Researcher: The target is small ribosomal subunit protein uS19, from unclassified Mycoplasmatales.

Target sequence: MSRSLKKELFINPKLKKKIDEYNKKIAELLKQGDEQKEIDKIYSNPIKVWSRSSTIYPEMIGFTIEIHKGKGFTKRQITQNMVGHKLGVFSPTRKTGKKGKAGTH

Starting minibinder: DEELLRRAEEEARGRKPLAVPRVRSREAERLERRLERLARRIRRYDPRYPVSVVIKEGITRVALRPEEDYSPEVRRLVREMRRILREIRRLAQ

A model of the two together, with the target as the first chain:
Amino acid sequence: MSRSLKKELFINPKLKKKIDEYNKKIAELLKQGDEQKEIDKIYSNPIKVWSRSSTIYPEMIGFTIEIHKGKGFTKRQITQNMVGHKLGVFSPTRKTGKKGKAGTH
Amino acid sequence: DEELLRRAEEEARGRKPLAVPRVRSREAERLERRLERLARRIRRYDPRYPVSVVIKEGITRVALRPEEDYSPEVRRLVREMRRILREIRRLAQ
């Protein structure tokens, strides 16, 4: 077993700041006694992310992330099963093969 | 992974998390620990619809589906989790 299981996980600082801001806003709504409906709006407000190398962490669960993939973004709601994986895993830069075909360059 | 993407998409059809404030009291802390235990039990009995409990940054978040989506055996656990969330919210007032 490699030591990599104990390493600090990379999270783009701008993404972490945005998540912290959104969670702080949720906390403020809760202090005001606001309905879950208002909190749902925060979760639904998409965050665009270019840093595909960021690791998904538990405080991100529920938020809507648009993950860059070269030809736009893939929108994903973060879930429990995604925690610990890098964002890029959920926004494949997939090719079905025609333009990137072997031998074209 | 394709399986990883499929499970993430299915879980996301569920719901946005329910959020309640954290309350700094022994009773609220006991309720929070009970939420975590119930979530582990539900995941064991009904893995089709995982439950998440995240308690950080002054907020307790629970991702649940409507109780009708769970098996009858698990529904009482889901109802208990909802009751606990209501009690934590009451303690926060």
């Amino acid at each position: 077993m490699s030591r990599s299981l104990k390493k600090e996980l990379f999270i783009n600082p701008k993404l972490k700041k945005k998540i912290d801001e959104y969670n702080k806003k949720i906390a403020e709504l809760l202090k005001q006694g606001d309905e879950q409906k208002e909190i749902d709006k925060i979760y639904s407000n998409p965050i665009k992310v270019w840093s595909r190398s960021s690791t998904i962490y538990p405080e991100m669960i529920g938020f809507t992330i648009e993950i860059h993939k070269g030809k736009g973004f893939t929108k994903r709601q973060i879930t429990q099963n995604m925690v610990g994986h890098k964002l890029g895993v959920f926004s494949p830069t997939r090719k079905t093969g025609k333009k990137g075909k072997a031998g074209t360059h | 992974d394709e399986e990883l993407l499929r499970r993430a998409e299915e879980e996301a059809r569920g719901r946005k998390p329910l959020a309640v404030p954290r309350v700094r009291s022994r009773e609220a802390e006991r309720l929070e620990r009970r939420l975590e235990r119930l979530a582990r039990r539900i995941r064991r009995y009904d893995p089709r619809y995982p439950v998440s409990v995240v308690i950080k940054e002054g907020i307790t978040r629970v991702a649940l589906r409507p109780e009708e989506d769970y098996s009858p055996e698990v529904r009482r656990l889901v109802r208990e989790m909802r009751r606990i969330l209501r009690e934590i919210r009451r303690l926060a007032q």

Modeller: Every structure and binding outcome here is a computational prediction, not a measurement.

Researcher: In the first round, how would changing the binder's arginine 7 to histidine and proline 17 to phenylalanine affect the interaction?

Modeller: It likely wouldn't change in the model. His7 hydrogen-bonds to target Asn81, which arginine only grazed. Phe17 keeps proline's contacts and adds target Gln77, but binder Leu4 and Lys16 lose some packing. The starting design remains the current lead.

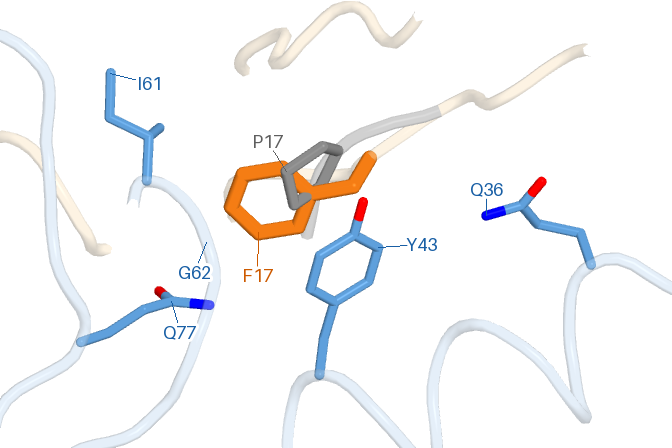
Proline 17 to phenylalanine near target Tyr43, Ile61 and Gln77, with the old side chain gray, the new orange and target residues blue. The close-ups each come from a single predicted structure, whose polar contacts are dashed; the description keeps to bonds found in a majority of the models.

Researcher: What is expected from alanine 12 to serine with proline 21 to isoleucine?

Modeller: Probably diminished binding, with no reliable pose predicted. Ala12 rests against target Gln77, and Pro21 against target Leu30. Serine is less suited to a helix and isoleucine loosens the backbone, so either could be responsible.

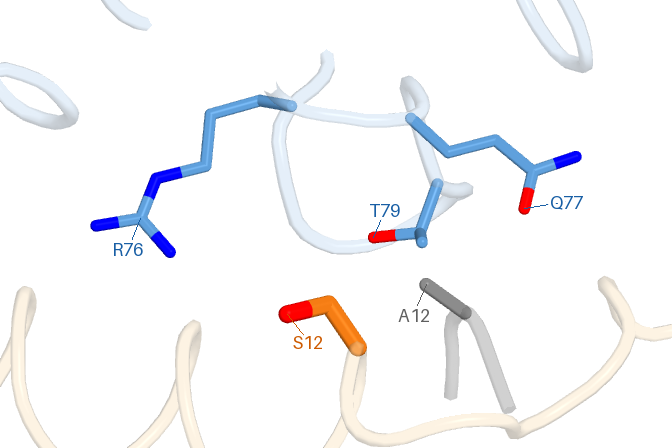
Alanine 12 to serine near target Arg76, Gln77 and Thr79.

Researcher: Would it bind better or worse after glutamate 9 to valine and serine 52 to threonine?

Modeller: Worse, apparently: the model cannot place it confidently. Valine cannot make Glu9's salt bridge to target Arg76, and threonine adds a branch where Ser52 meets target Gln80.

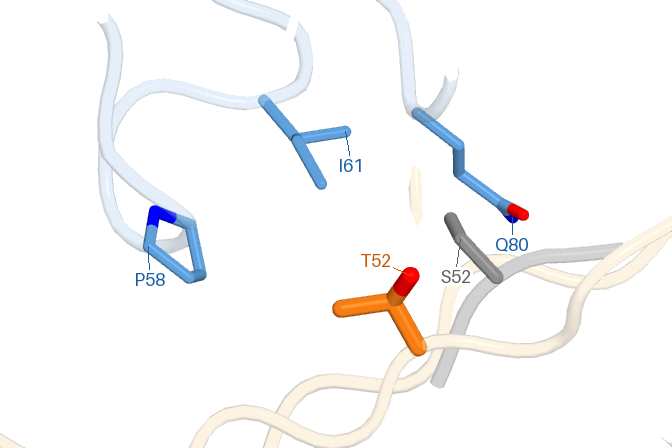
Serine 52 to threonine near target Pro58, Ile61 and Gln80.

Researcher: How would glutamate 11 to aspartate and arginine 15 to glutamate change things?

Modeller: Predicted binding stays about level. The shorter Asp11 still hydrogen-bonds to target Asn81 but loses target Gln80. Glu15 gives up arginine's backbone hydrogen bond to target Gln77, which binder Lys16 now engages, perhaps compensating. Neither replacement is kept.

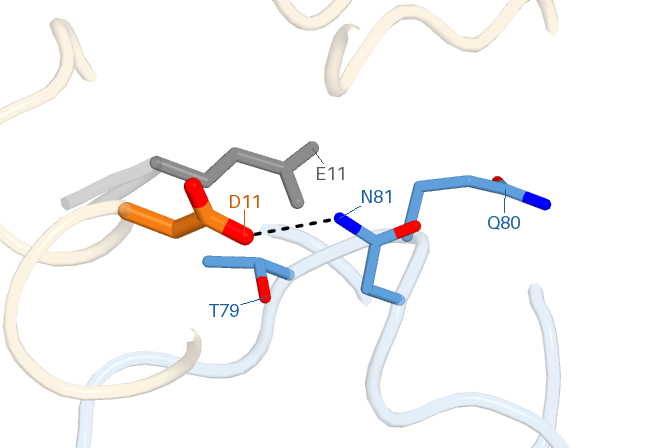
Glutamate 11 to aspartate near target Thr79, Gln80 and Asn81.

Researcher: What is the expected outcome of leucine 4 to phenylalanine with alanine 12 to arginine?

Modeller: Probably weaker binding, and no dependable pose. Leu4 lies against target His85 and Phe90, and Ala12 against target Gln77. Both replacements add bulk, which may crowd this helix face.

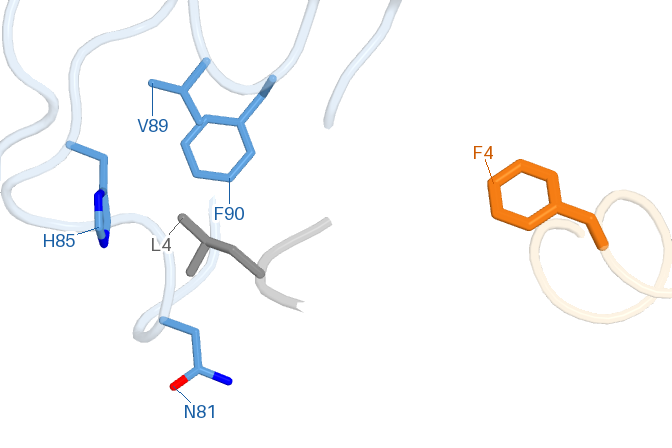
Leucine 4 to phenylalanine, overlaid on the earlier pose, near target His85 and Phe90.

Researcher: Better or worse after alanine 19 to glycine?

Modeller: Worse, by prediction, with the pose uncertain. Ala19 touches target Leu30 and Ile39, and its backbone hydrogen-bonds to target Gln36. Glycine removes the methyl group and makes the strand more flexible, so this hydrophobic patch seems to need a side chain.

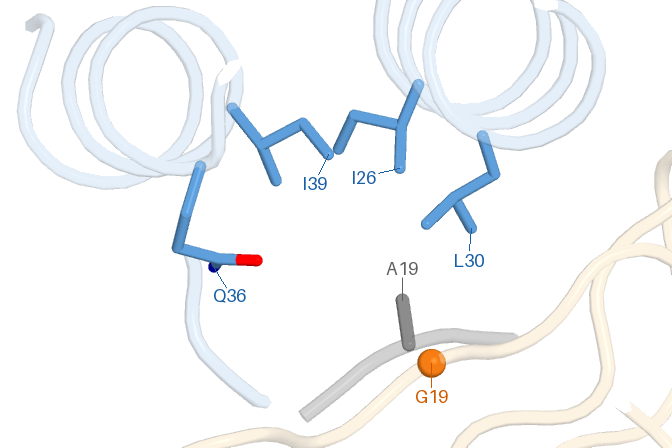
Alanine 19 to glycine near target Leu30, Gln36 and Ile39.

Researcher: How would alanine 8 to leucine and glutamate 9 to glutamine alter the interaction?

Modeller: They would weaken it in the model, which finds no convincing pose. Leucine may overfill Ala8's space against target Met82 and Phe90, while glutamine lacks the charge that pairs with target Arg76.

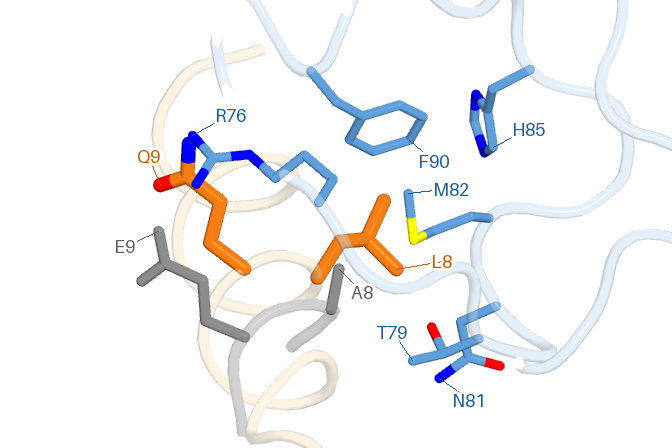
Alanine 8 to leucine and glutamate 9 to glutamine near target Arg76, Met82 and Phe90.

Researcher: What should we expect from alanine 8 to lysine with leucine 18 to arginine?

Modeller: Probably reduced binding, with no trustworthy placement. Lysine brings length and charge to Ala8's nonpolar site, and arginine replaces a leucine that leans on target Gln36. Extra positive charge may also suit this basic target poorly.

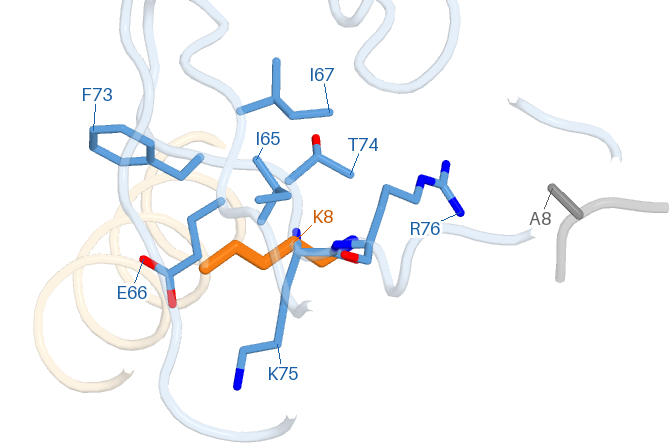
Alanine 8 to lysine, overlaid on the earlier pose, with target Phe73, Lys75 and Arg76.

Researcher: Better or worse with alanine 8 to glutamate and alanine 12 to valine?

Modeller: Worse, the prediction suggests, and the pose is unresolved. Both alanines sit against the target, and every larger residue tried at either has fared badly. Limited room is a plausible reason, though each came with another replacement.

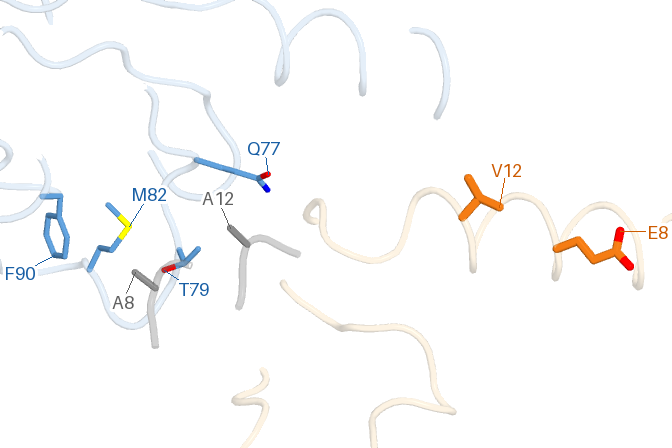
Alanine 8 to glutamate and alanine 12 to valine, overlaid on the earlier pose, near target Gln77, Met82 and Phe90.

Researcher: How would lysine 16 to glutamate change the interaction?

Modeller: It is predicted to weaken it, leaving no clear pose. Lys16 lies along target Asp40, Tyr43 and Ser44. Reversing its charge probably sets up repulsion with that aspartate.

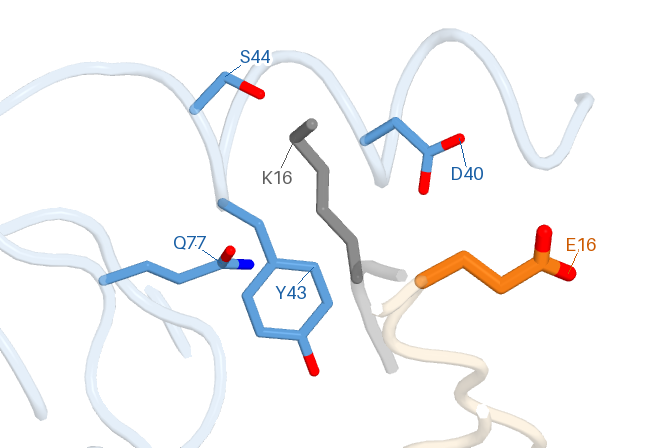
Lysine 16 to glutamate near target Asp40, Tyr43 and Ser44.

Researcher: What is expected of leucine 4 to histidine with alanine 8 to valine?

Modeller: Probably poorer binding, without a settled pose. Both original residues touch target Phe90. Histidine's flat, polar ring may fit less well than leucine, and valine adds branched bulk. The starting design is still the current lead.

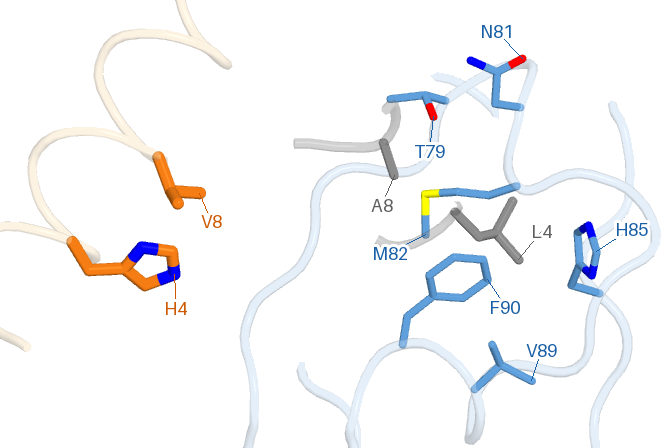
Leucine 4 to histidine and alanine 8 to valine, overlaid on the earlier pose, near target Met82, His85 and Phe90.

Researcher: Better or worse after alanine 19 to valine and lysine 56 to leucine?

Modeller: Far better, by prediction, and this becomes the current lead. Val19 keeps alanine's contacts and also reaches target Tyr43. Leu56 still rests on target Glu59, although lysine's salt bridge to it is gone. Valine suits strands, and fuller hydrophobic packing would fit the glycine result, but this round cannot divide the credit.

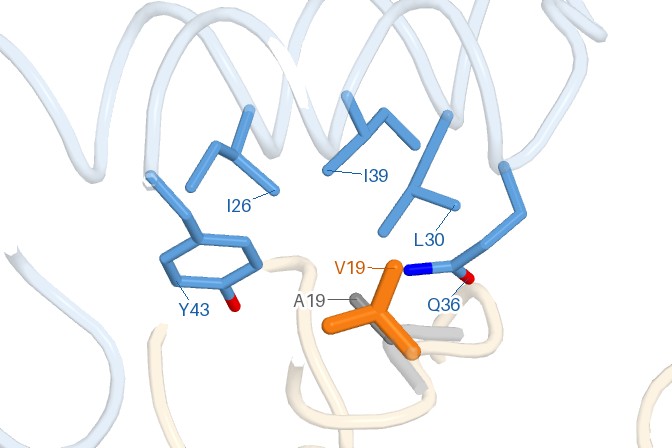
Alanine 19 to valine near target Leu30, Ile39 and Tyr43.

Researcher: How would arginine 15 to methionine change the interaction?

Modeller: It would strengthen it in the model, so Met15 joins the current lead. It keeps the backbone hydrogen bond to target Gln77 and adds packing against that residue and target Thr79. Binder Arg61 gains a hydrogen bond to the backbone of target Pro58, while binder Lys16 loses some packing. A flexible, uncharged chain seems to lie better here than arginine or glutamate.

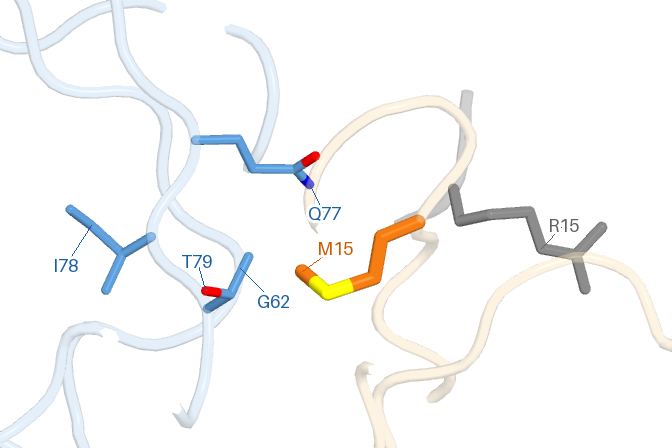
Arginine 15 to methionine near target Gln77, Ile78 and Thr79.

Researcher: What is the expected outcome of proline 21 to isoleucine with serine 52 to isoleucine?

Modeller: Probably greatly diminished binding, with no credible pose. Pro21 meets target Leu30, and Ser52 now touches target Ile61 and Gln80. As with threonine, a branched residue may crowd position 52, but losing the rigid proline could matter as much.

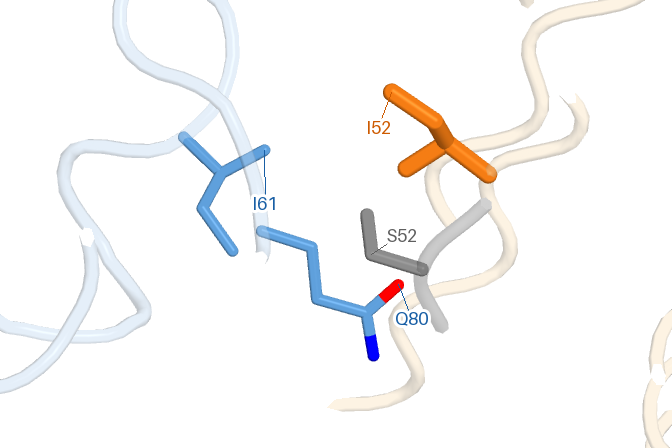
Serine 52 to isoleucine near target Ile61 and Gln80.

Researcher: Better or worse after leucine 5 to isoleucine?

Modeller: Neither; predicted binding is similar, and Leu5 stays. Both isomers cover target Phe90 and Pro92. Binder Met15, Pro17 and Val19 lose their backbone hydrogen bonds to the target, so the contacts don't fully explain the tie.

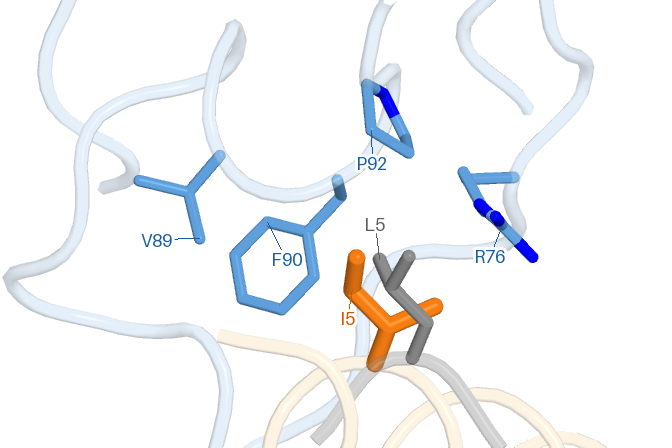
Leucine 5 to isoleucine near target Phe90 and Pro92.

Researcher: How would lysine 16 to arginine and arginine 48 to glycine affect the interaction?

Modeller: They are predicted to strengthen it, and both enter the current lead. Arg16 preserves the salt bridge that lysine now makes with target Asp40. Gly48 loses arginine's backbone hydrogen bond to target Asn81, while binder Leu18 gains contact with target Gln36. These contacts don't clearly explain the gain, and neither replacement is isolated.

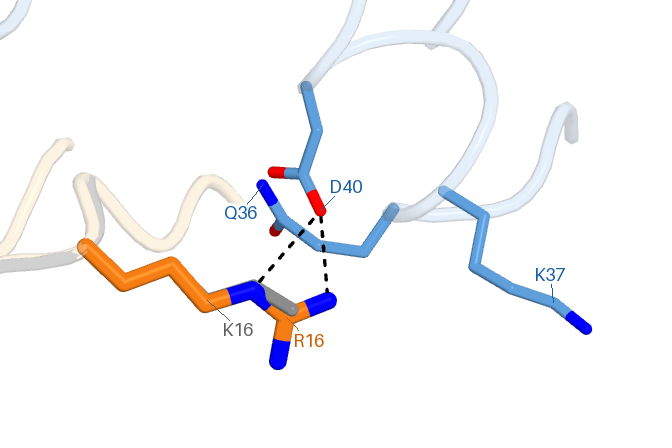
Lysine 16 to arginine near target Gln36, Lys37 and Asp40.

Researcher: Which design comes out best overall?

Modeller: That one, carrying Met15, Arg16, Val19, Gly48 and Leu56. It is predicted to bind far better than the start, with a confidently modelled interface.

Final sequence: DEELLRRAEEEARGMRPLVVPRVRSREAERLERRLERLARRIRRYDPGYPVSVVILEGITRVALRPEEDYSPEVRRLVREMRRILREIRRLAQ

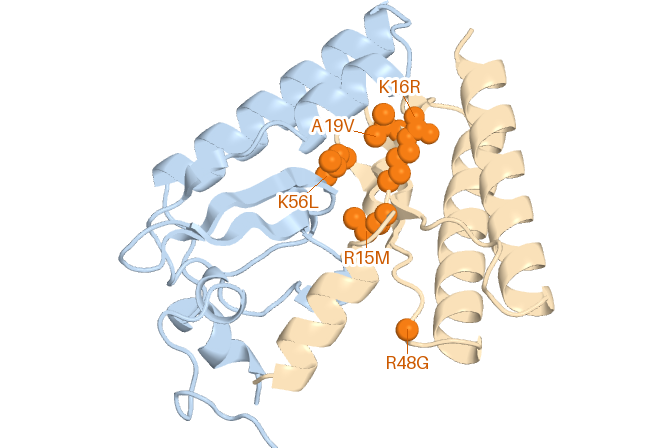
The final complex, with the target pale blue, the binder pale orange and side chains that differ from the start as orange spheres.

Researcher: So what does this target want from a binder?

Modeller: The predictions favor hydrophobic cover on two patches. Binder Val19, Pro21 and Ile59 gather around target Leu30, while binder Leu4, Leu5 and Ala8 surround target Phe90, with isoleucine tolerated at position 5. Methionine suits position 15, against target Gln77 and Thr79, and leucine at 56 is favored alongside Val19.

They also favor matched charges: a positive residue at binder position 16 for target Asp40, and probably glutamate at 9 for target Arg76. Binder Glu11 hydrogen-bonds to target Asn81, and binder Arg61, never varied, to target Asn23, Tyr43 and nearby backbone.

The clearest things to avoid are glycine at binder position 19 and glutamate at 16. More tentatively, since these come only from paired replacements, the predictions disfavor enlarging binder Ala8, Ala12 or Ser52, putting a ring at position 4, or giving up Pro21.